# Reading a minibinder's interface with a VOC family protein

The target is a VOC family protein from Phyllobacteriaceae: MIRKIGFVGIRTGHLDEMAAIFRDCLGASLQGSTETSVSFAASDGTAVEIYRESDEFHRFFDTGPVVGFEVEDFNACREALLEKGVEFLTEVQQNDRNAWQHFRLPDGTVAEIIGPRKSSIRAD

The starting binder is a helical miniprotein of 94 residues: GLTIDEQIQKLFQYIQQRDADKALEQLLKILKKNKKFTREQVEMLGGMIKVIRNQVDFEADQPEGEEDEKEIKKAEKEFEKIVKEVEEEEEEEQ

Predicted complex (target, then binder):
């Protein structure tokens, strides 16, 4: 079950111009930056992250804005996506509480699921 | 010791890693150890607190959820005091 949209990621050749729109016109709060990215927070805490084309990790962000879906059970959602034959774009990333993985929707759009590994299923 | 800006950058890194425990610990440390913040620092911390609140709410069902809720409430309360102090100082200077 999707609990909420957790973030939106945007890869662009126009980072400075995009950041100015979010900061100056849309009133988003700067969270931080790296050499290749800028991150903003919306008033409800949703993150909007903007990446330069030089950001190597996000090279596959090639279909416009990438939506991160926060799900109740990562393992269950991942198994359902595997059964549908979905193309995963990364290995499973994780910390001690959550996992996340990027994939393509049927039209090729890039998306992500993020969530705890609550399922007892040992399919991985 | 780290400057306030360096402490905030470290907090940002924990948020990007989705590490709620370390993010909450670092956030409370920043708010406890520092007395004065610039307006820019207050704006950044405000945004970060909203993102951390979302992560705590998302993870509320995990074993750590009750303690995380206590910690984020404490941080929110301390942050509200800091925002009021900054606003009062700006009014007095005008």

The site spans target strands, including Ser29 to Ser33 and the surface around Glu70, Trp100 and Ile114, along with loops carrying Ser43, Asn95 and Arg97. All structures and outcomes here are computed by a structural model: plausible, but never measured.

Each round mutates the best binder so far, called the reference, and is judged against it. Mutated residues belong to the binder, and the partners they touch belong to the target.

## Q9S

Gln9, in helix 1, grazes Ser33. Is the binder predicted to bind better with Q9S?

No, about the same. Serine keeps no lasting contact, suggesting there is little to lose here. The reference stays.

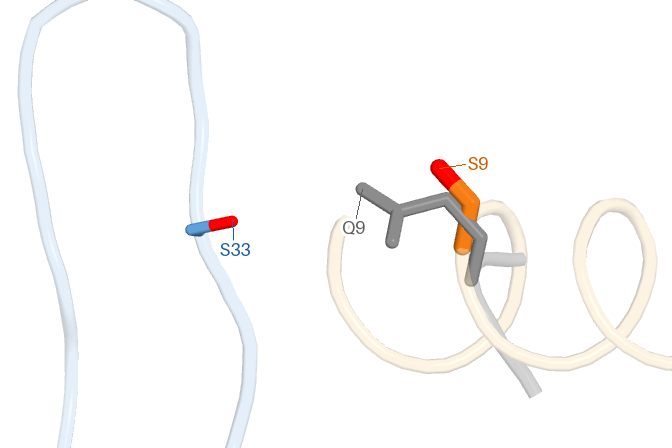
Q9S beside target Ser33, with the old side chain gray, the new one orange and target residues blue. Here and below, any dashes link polar atoms that lie close in one sampled model; the text follows the consensus of the predictions, so the two can differ.

## V51I/F58E

In helix 3, Val51 rests against Gln31 and Gly45, while Phe58 covers Arg3, Glu70, Val71, Gly115 and Pro116. Would swapping in V51I/F58E be a predicted upgrade?

No, a downgrade, and the binder has no reliable placement. A carboxylate beside Glu70 may be repelled, though the bulkier isoleucine could also be responsible. The pair is dropped.

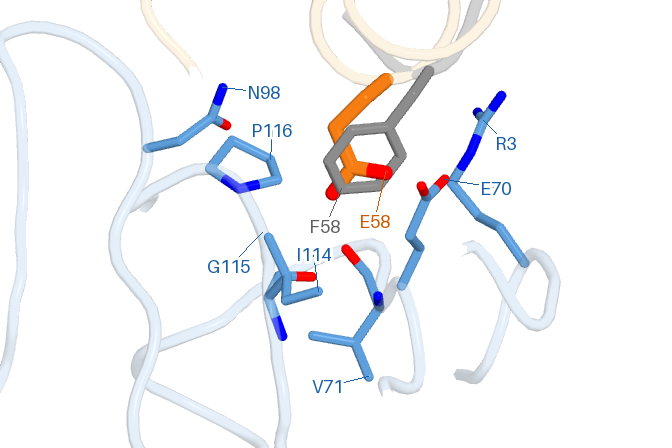
F58E near target Arg3, Glu70 and Pro116.

## F12D/E64Q

Phe12, in helix 1, lies across Gln31, Gly32, Ser33 and Ser39. Glu64, in helix 4, leans on Arg97. Is modelled binding preserved, improved or reduced following F12D/E64Q?

Greatly reduced, with no trustworthy pose, so both are discarded. Aspartate probably cannot cover the strand as a ring does, but the charge lost near Arg97 may also count.

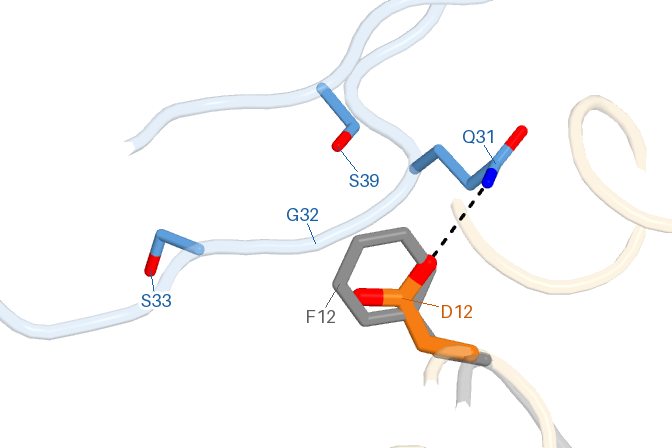
F12D against target Gln31, Gly32, Ser33 and Ser39.

## R18Y/M44T

Loop residue Arg18 forms a salt bridge with Glu70, a backbone hydrogen bond to Asn95, and contacts with Trp100 and Ile114. Met44, in helix 3, brushes Leu30 and Gln31. With R18Y/M44T, would we expect a poorer binder?

No, about as good as before. Tyr18 hydrogen-bonds to Glu70 and still meets Ile114, while Thr44 bonds to Leu30's backbone. Tyrosine seems able to supply both bulk and a polar tip, but the reference stands.

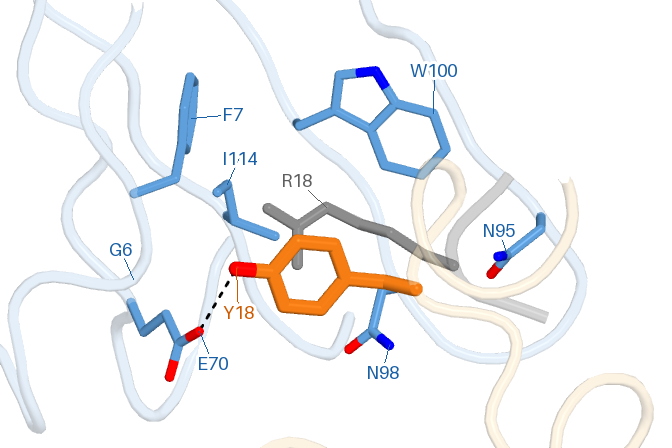
R18Y among target Glu70, Asn95, Trp100 and Ile114.

## Q62D

Gln62, in a loop, hydrogen-bonds to Arg97's backbone. Is Q62D a predicted gain in affinity?

No, affinity is essentially unchanged, and the glutamine stays. Asp62 has no stable partner and the binder's Asp61 loses its salt bridge to Lys118. A new one from binder Glu64 to Arg97 may compensate.

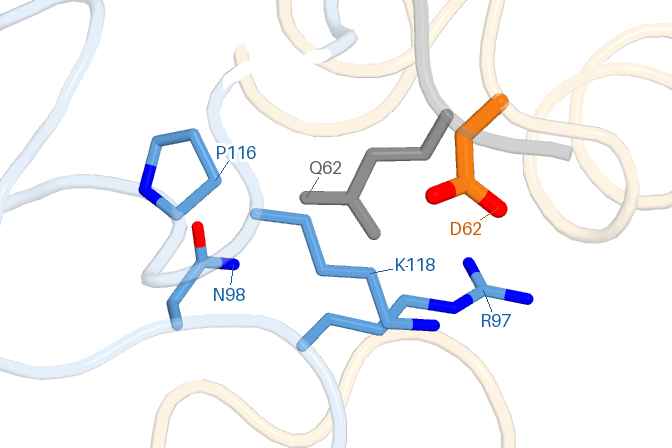
Q62D near target Arg97 and Lys118.

## A20P

Ala20, at the start of helix 2, only just reaches Arg97. Does the model have the binder binding better with A20P?

Yes, better, and this becomes the reference. Pro20 sits against Arg97, and the binder's Glu64 gains a salt bridge to that arginine. Proline suits the beginning of a helix and may stiffen this corner while adding contact.

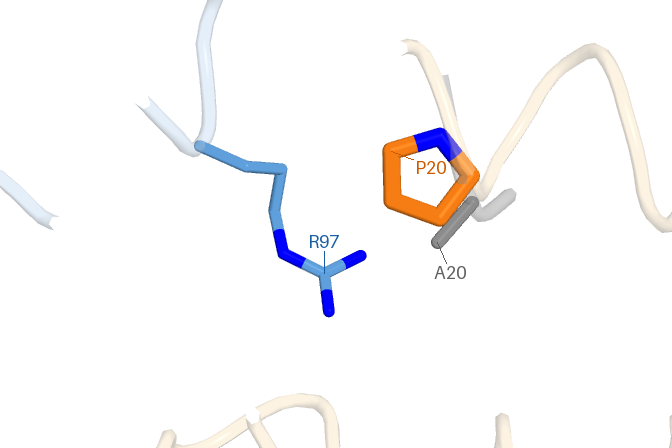
A20P beside target Arg97.

## R18A/E64W

Arg18 now pairs with Glu112 and still touches Asn95, Trp100 and Ile114, while Glu64 pairs with Arg97. Suppose someone swapped in R18A/E64W. Would that be an upgrade in the model?

No, a severe downgrade, without a dependable pose. Both salt bridges become impossible, alanine likely leaves a gap, and tryptophan may crowd Arg97. These effects cannot be separated, and neither mutation is kept.

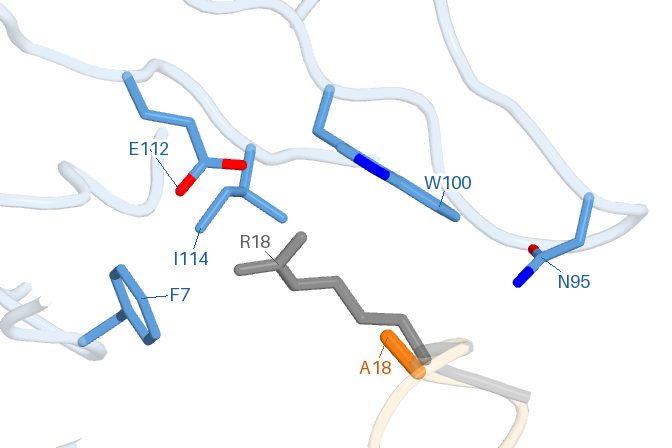
R18A, laid onto the earlier design's pose, near target Trp100, Glu112 and Ile114.

## F12Y/R18L

Phe12 covers the strand around Gly32, and Arg18 reaches Trp100, Ile114 and Glu112. Is predicted binding preserved, improved or reduced following F12Y/R18L?

Sharply reduced, so the reference holds. The model cannot place this binder with confidence. Leucine lacks the polar tip shared by arginine and tyrosine, and Tyr12's hydroxyl may fit poorly; either could be the cause.

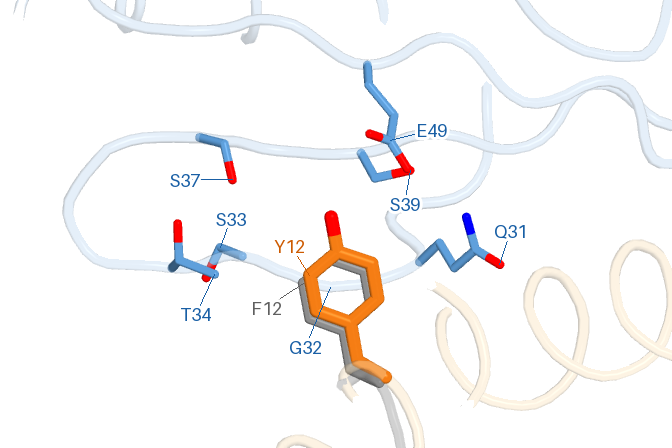
F12Y near target Gln31, Gly32, Ser33 and Ser39.

## E64D/D68E

Glu64 and Asp68, in helix 4, both form salt bridges with Arg97. With E64D/D68E present, is a poorer binder expected?

Yes, a poorer one, which is set aside. Both bridges survive, but binder Pro20 loses Arg97 and binder Arg18 loses Glu112. The charges are unchanged, so side-chain length probably matters to how this region fits.

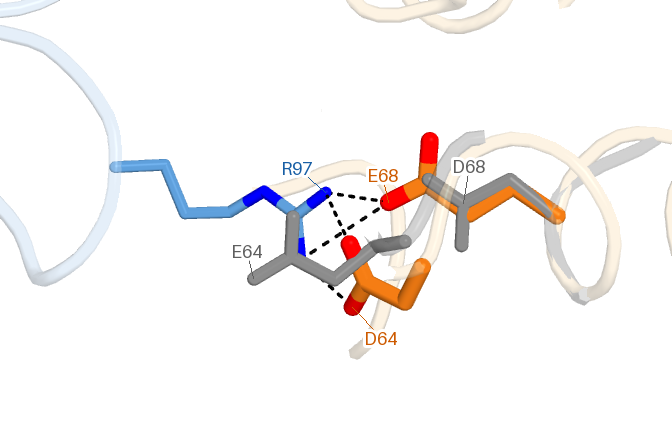
E64D/D68E around target Arg97.

## F58L

Phe58 currently touches Arg3, Lys4 and Glu70. Is F58L computed to be a gain-of-affinity substitution?

Yes, predicted affinity improves, giving a new reference. Leu58 nestles against Glu70, Gly115 and Pro116, and the binder's Asn54 and Asp57 gain hydrogen bonds to Asp44 and Arg3. A smaller side chain that stays nonpolar may let helix 3 seat more snugly.

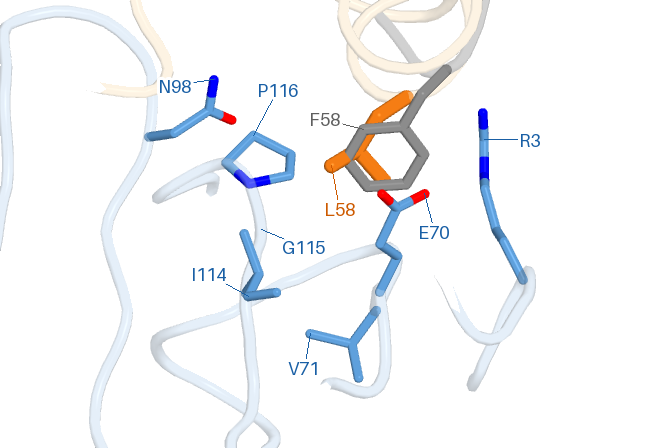
F58L near target Glu70, Gly115 and Pro116.

## F12W

Phe12 still spans Gln31 to Ser33 and Ser39. Should we expect better binding with F12W?

No, worse, so phenylalanine stays. Tryptophan keeps those contacts and adds Thr34, but binder Gln9 loses a hydrogen bond to Ser33's backbone. The larger ring may disturb how helix 1 lies.

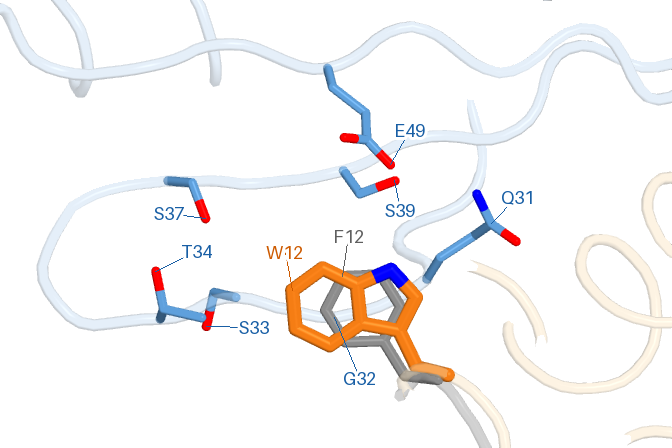
F12W over target Gln31 to Thr34 and Ser39.

## D21E/E59N

Asp21, in helix 2, and Glu59, in helix 3, each form a salt bridge with Arg97. Would D21E/E59N be a modelled upgrade?

Yes, an upgrade, and both enter the reference. Glu21 keeps its bridge, while Asn59 hydrogen-bonds to Asn98 instead. Fewer acids crowding Arg97 may help, as may glutamate's longer reach; neither mutation is tested alone.

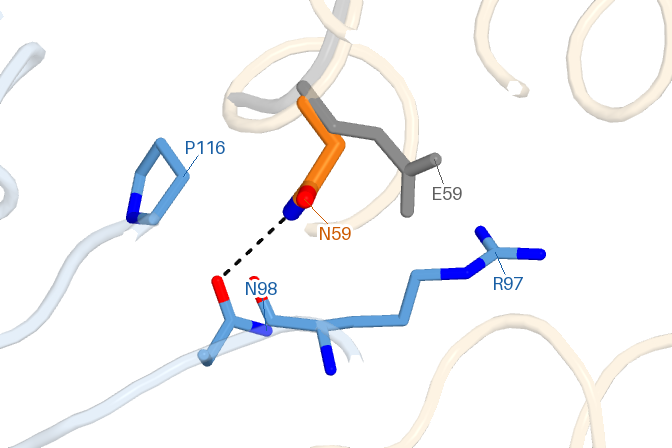
E59N near target Arg97 and Asn98.

## Q16K/G47M

Gln16, in helix 1, skims Thr34, Ser37 and Glu49. Gly47, in helix 3, lightly meets Ser29 and Ala41. Is computed binding preserved, improved or reduced following Q16K/G47M?

Heavily reduced, and the pair is rejected. Lys16 gains a salt bridge to Glu49 and Met47 presses on Ser29 and Ser43, but the binder's Glu43 and Lys50 lose their respective holds on those serines. Methionine may be too large for the gap, though lysine's role is unresolved.

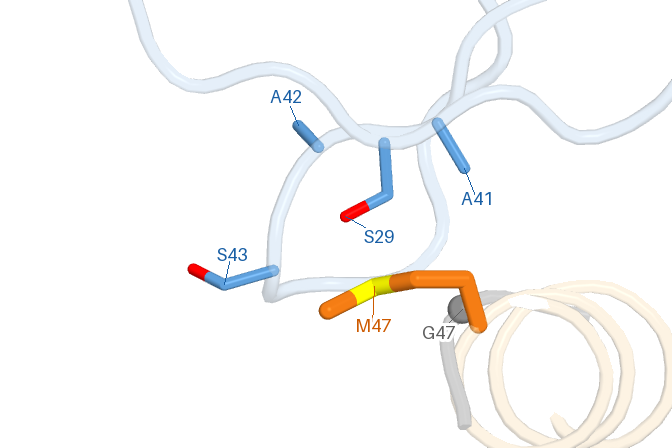
G47M near target Ser29, Ala41 and Ser43.

## G47A

Gly47 lies close to Ser29 and Ala41, with little contact. Would G47A make for a poorer binder in the model?

No, about as good as before. Alanine touches Ser29 and Gln31, while binder Glu43 loses its bond to Ser29. There seems to be room for a methyl group, but no net benefit, so glycine remains.

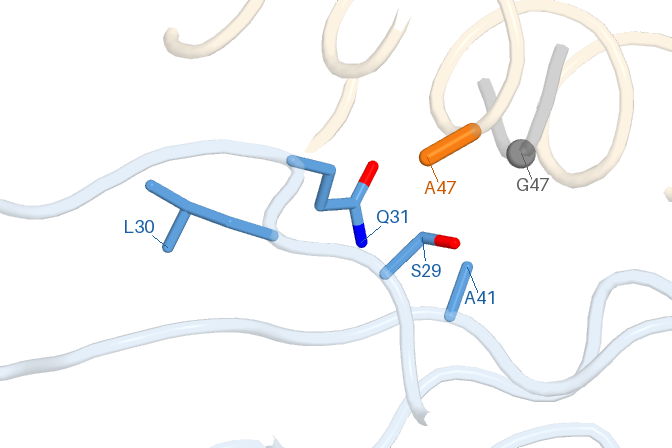
G47A near target Ser29, Gln31 and Ala41.

## R39P

Arg39, early in helix 3, has no lasting target contact. Is R39P a predicted gain in affinity?

No, affinity barely moves, and arginine stays. Proline also makes no persistent contact, and is probably tolerated because it sits near the helix's start, away from the interface.

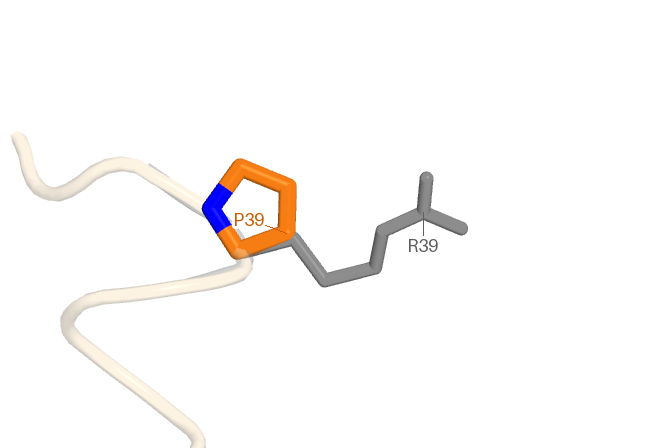
R39P, with no target residue close enough to be drawn.

## M48N

Met48, in helix 3, rests on Gln31. Is binding predicted to be better with M48N?

No, about the same. Asparagine hydrogen-bonds to Gln31's side chain and backbone, but binder Val51 loses Gly45. The new bonds may merely replace bonds to water. The reference is unchanged.

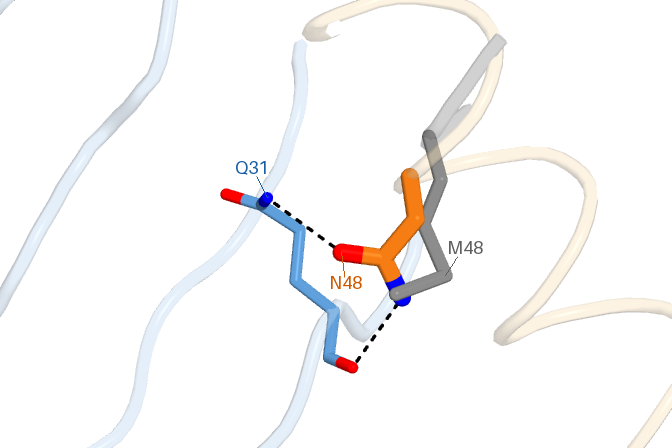
M48N beside target Gln31.

## F12H

Phe12 lies over Gln31, Gly32, Ser33 and Ser39. Would swapping in F12H be a computed upgrade?

No, a downgrade, and it is not kept. Histidine loses Ser33, and its smaller, more polar ring likely covers the strand less well.

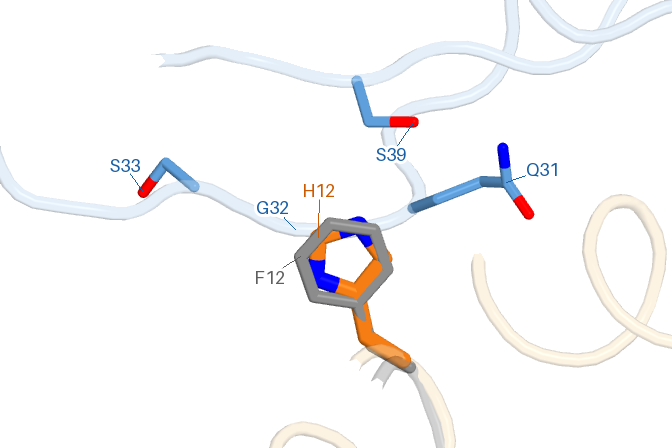
F12H against target Gln31, Gly32, Ser33 and Ser39.

## Q16R/K50L

Gln16 only brushes Thr34, Ser37 and Glu49, while Lys50, in helix 3, leans on Ser43. Is expected binding preserved, improved or reduced following Q16R/K50L?

Preserved, leaving the reference in place. Arg16 pairs with Glu49, and Leu50 still meets Ser43. A positive charge at 16 thus appears tolerable, which points toward methionine as the trouble in Q16K/G47M without proving it.

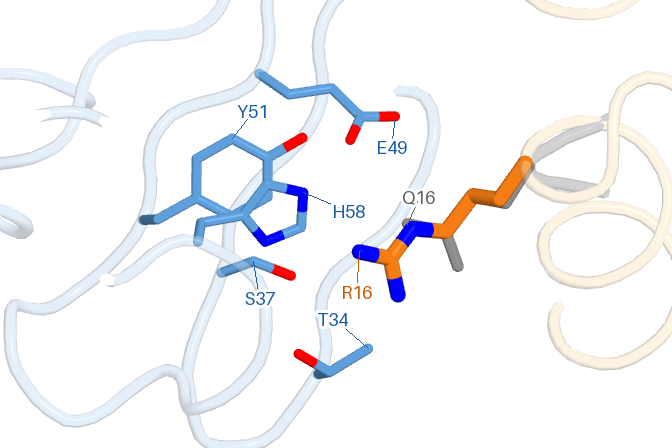
Q16R near target Thr34, Ser37 and Glu49.

## E21Y/E43D

Glu21 lies along Arg97 and forms a salt bridge with it. Glu43, in helix 3, makes a backbone hydrogen bond to Ser29. With E21Y/E43D, would the model give a poorer binder?

No, about as good as before, and neither is adopted. Tyr21 keeps the contact with Arg97, perhaps making up for the lost charge with its ring. Asp43 retains the backbone bond.

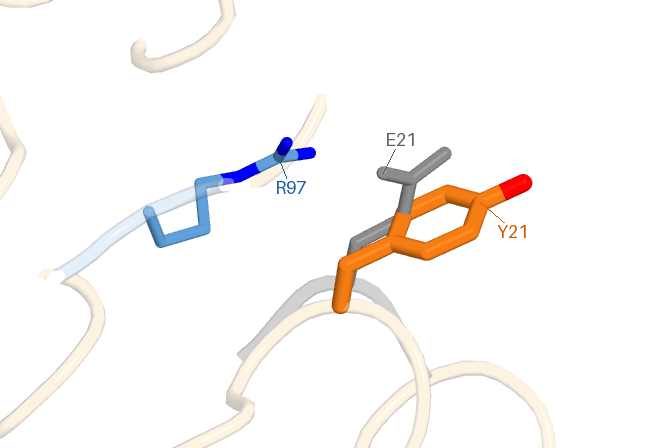
E21Y beside target Arg97.

## What the predictions favor

The best design carries A20P/D21E/F58L/E59N. It has a confidently modelled interface and is predicted to bind far better than the start.

Its sequence is: GLTIDEQIQKLFQYIQQRDPEKALEQLLKILKKNKKFTREQVEMLGGMIKVIRNQVDLNADQPEGEEDEKEIKKAEKEFEKIVKEVEEEEEEEQ

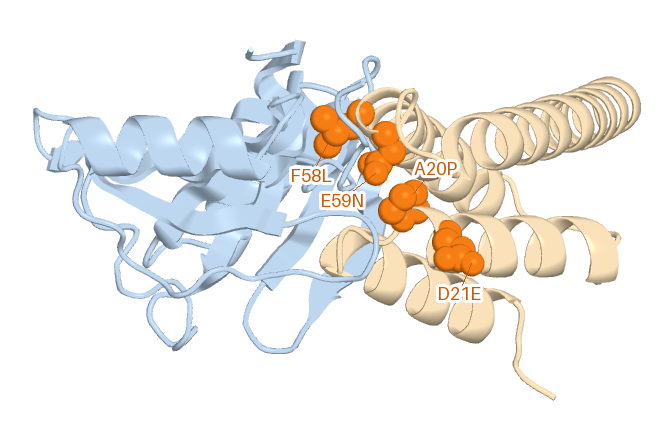
The final complex, with the target pale blue, the binder pale orange and side chains that differ from the start as orange spheres.

The predictions favor phenylalanine at binder position 12, over the target's Gly32 strand, and leucine at 58, against Glu70, Gly115 and Pro116. Position 18 seems to need a large side chain with a polar tip, such as arginine or tyrosine, reaching Ile114 and a nearby glutamate.

Around the target's Arg97, the favored binder arrangement is Pro20, Glu21, Glu64 and Asp68, with Asn59 turned toward Asn98, although the charge at 21 appears dispensable. Binder positions 9, 39, 48 and 62 tolerate the changes tried.

The model argues against tryptophan or histidine at 12 and against exchanging the acids at 64 and 68. Less certainly, because other mutations came with them, it disfavors aspartate or tyrosine at 12, alanine or leucine at 18, bulk at 47 and an acid at 58.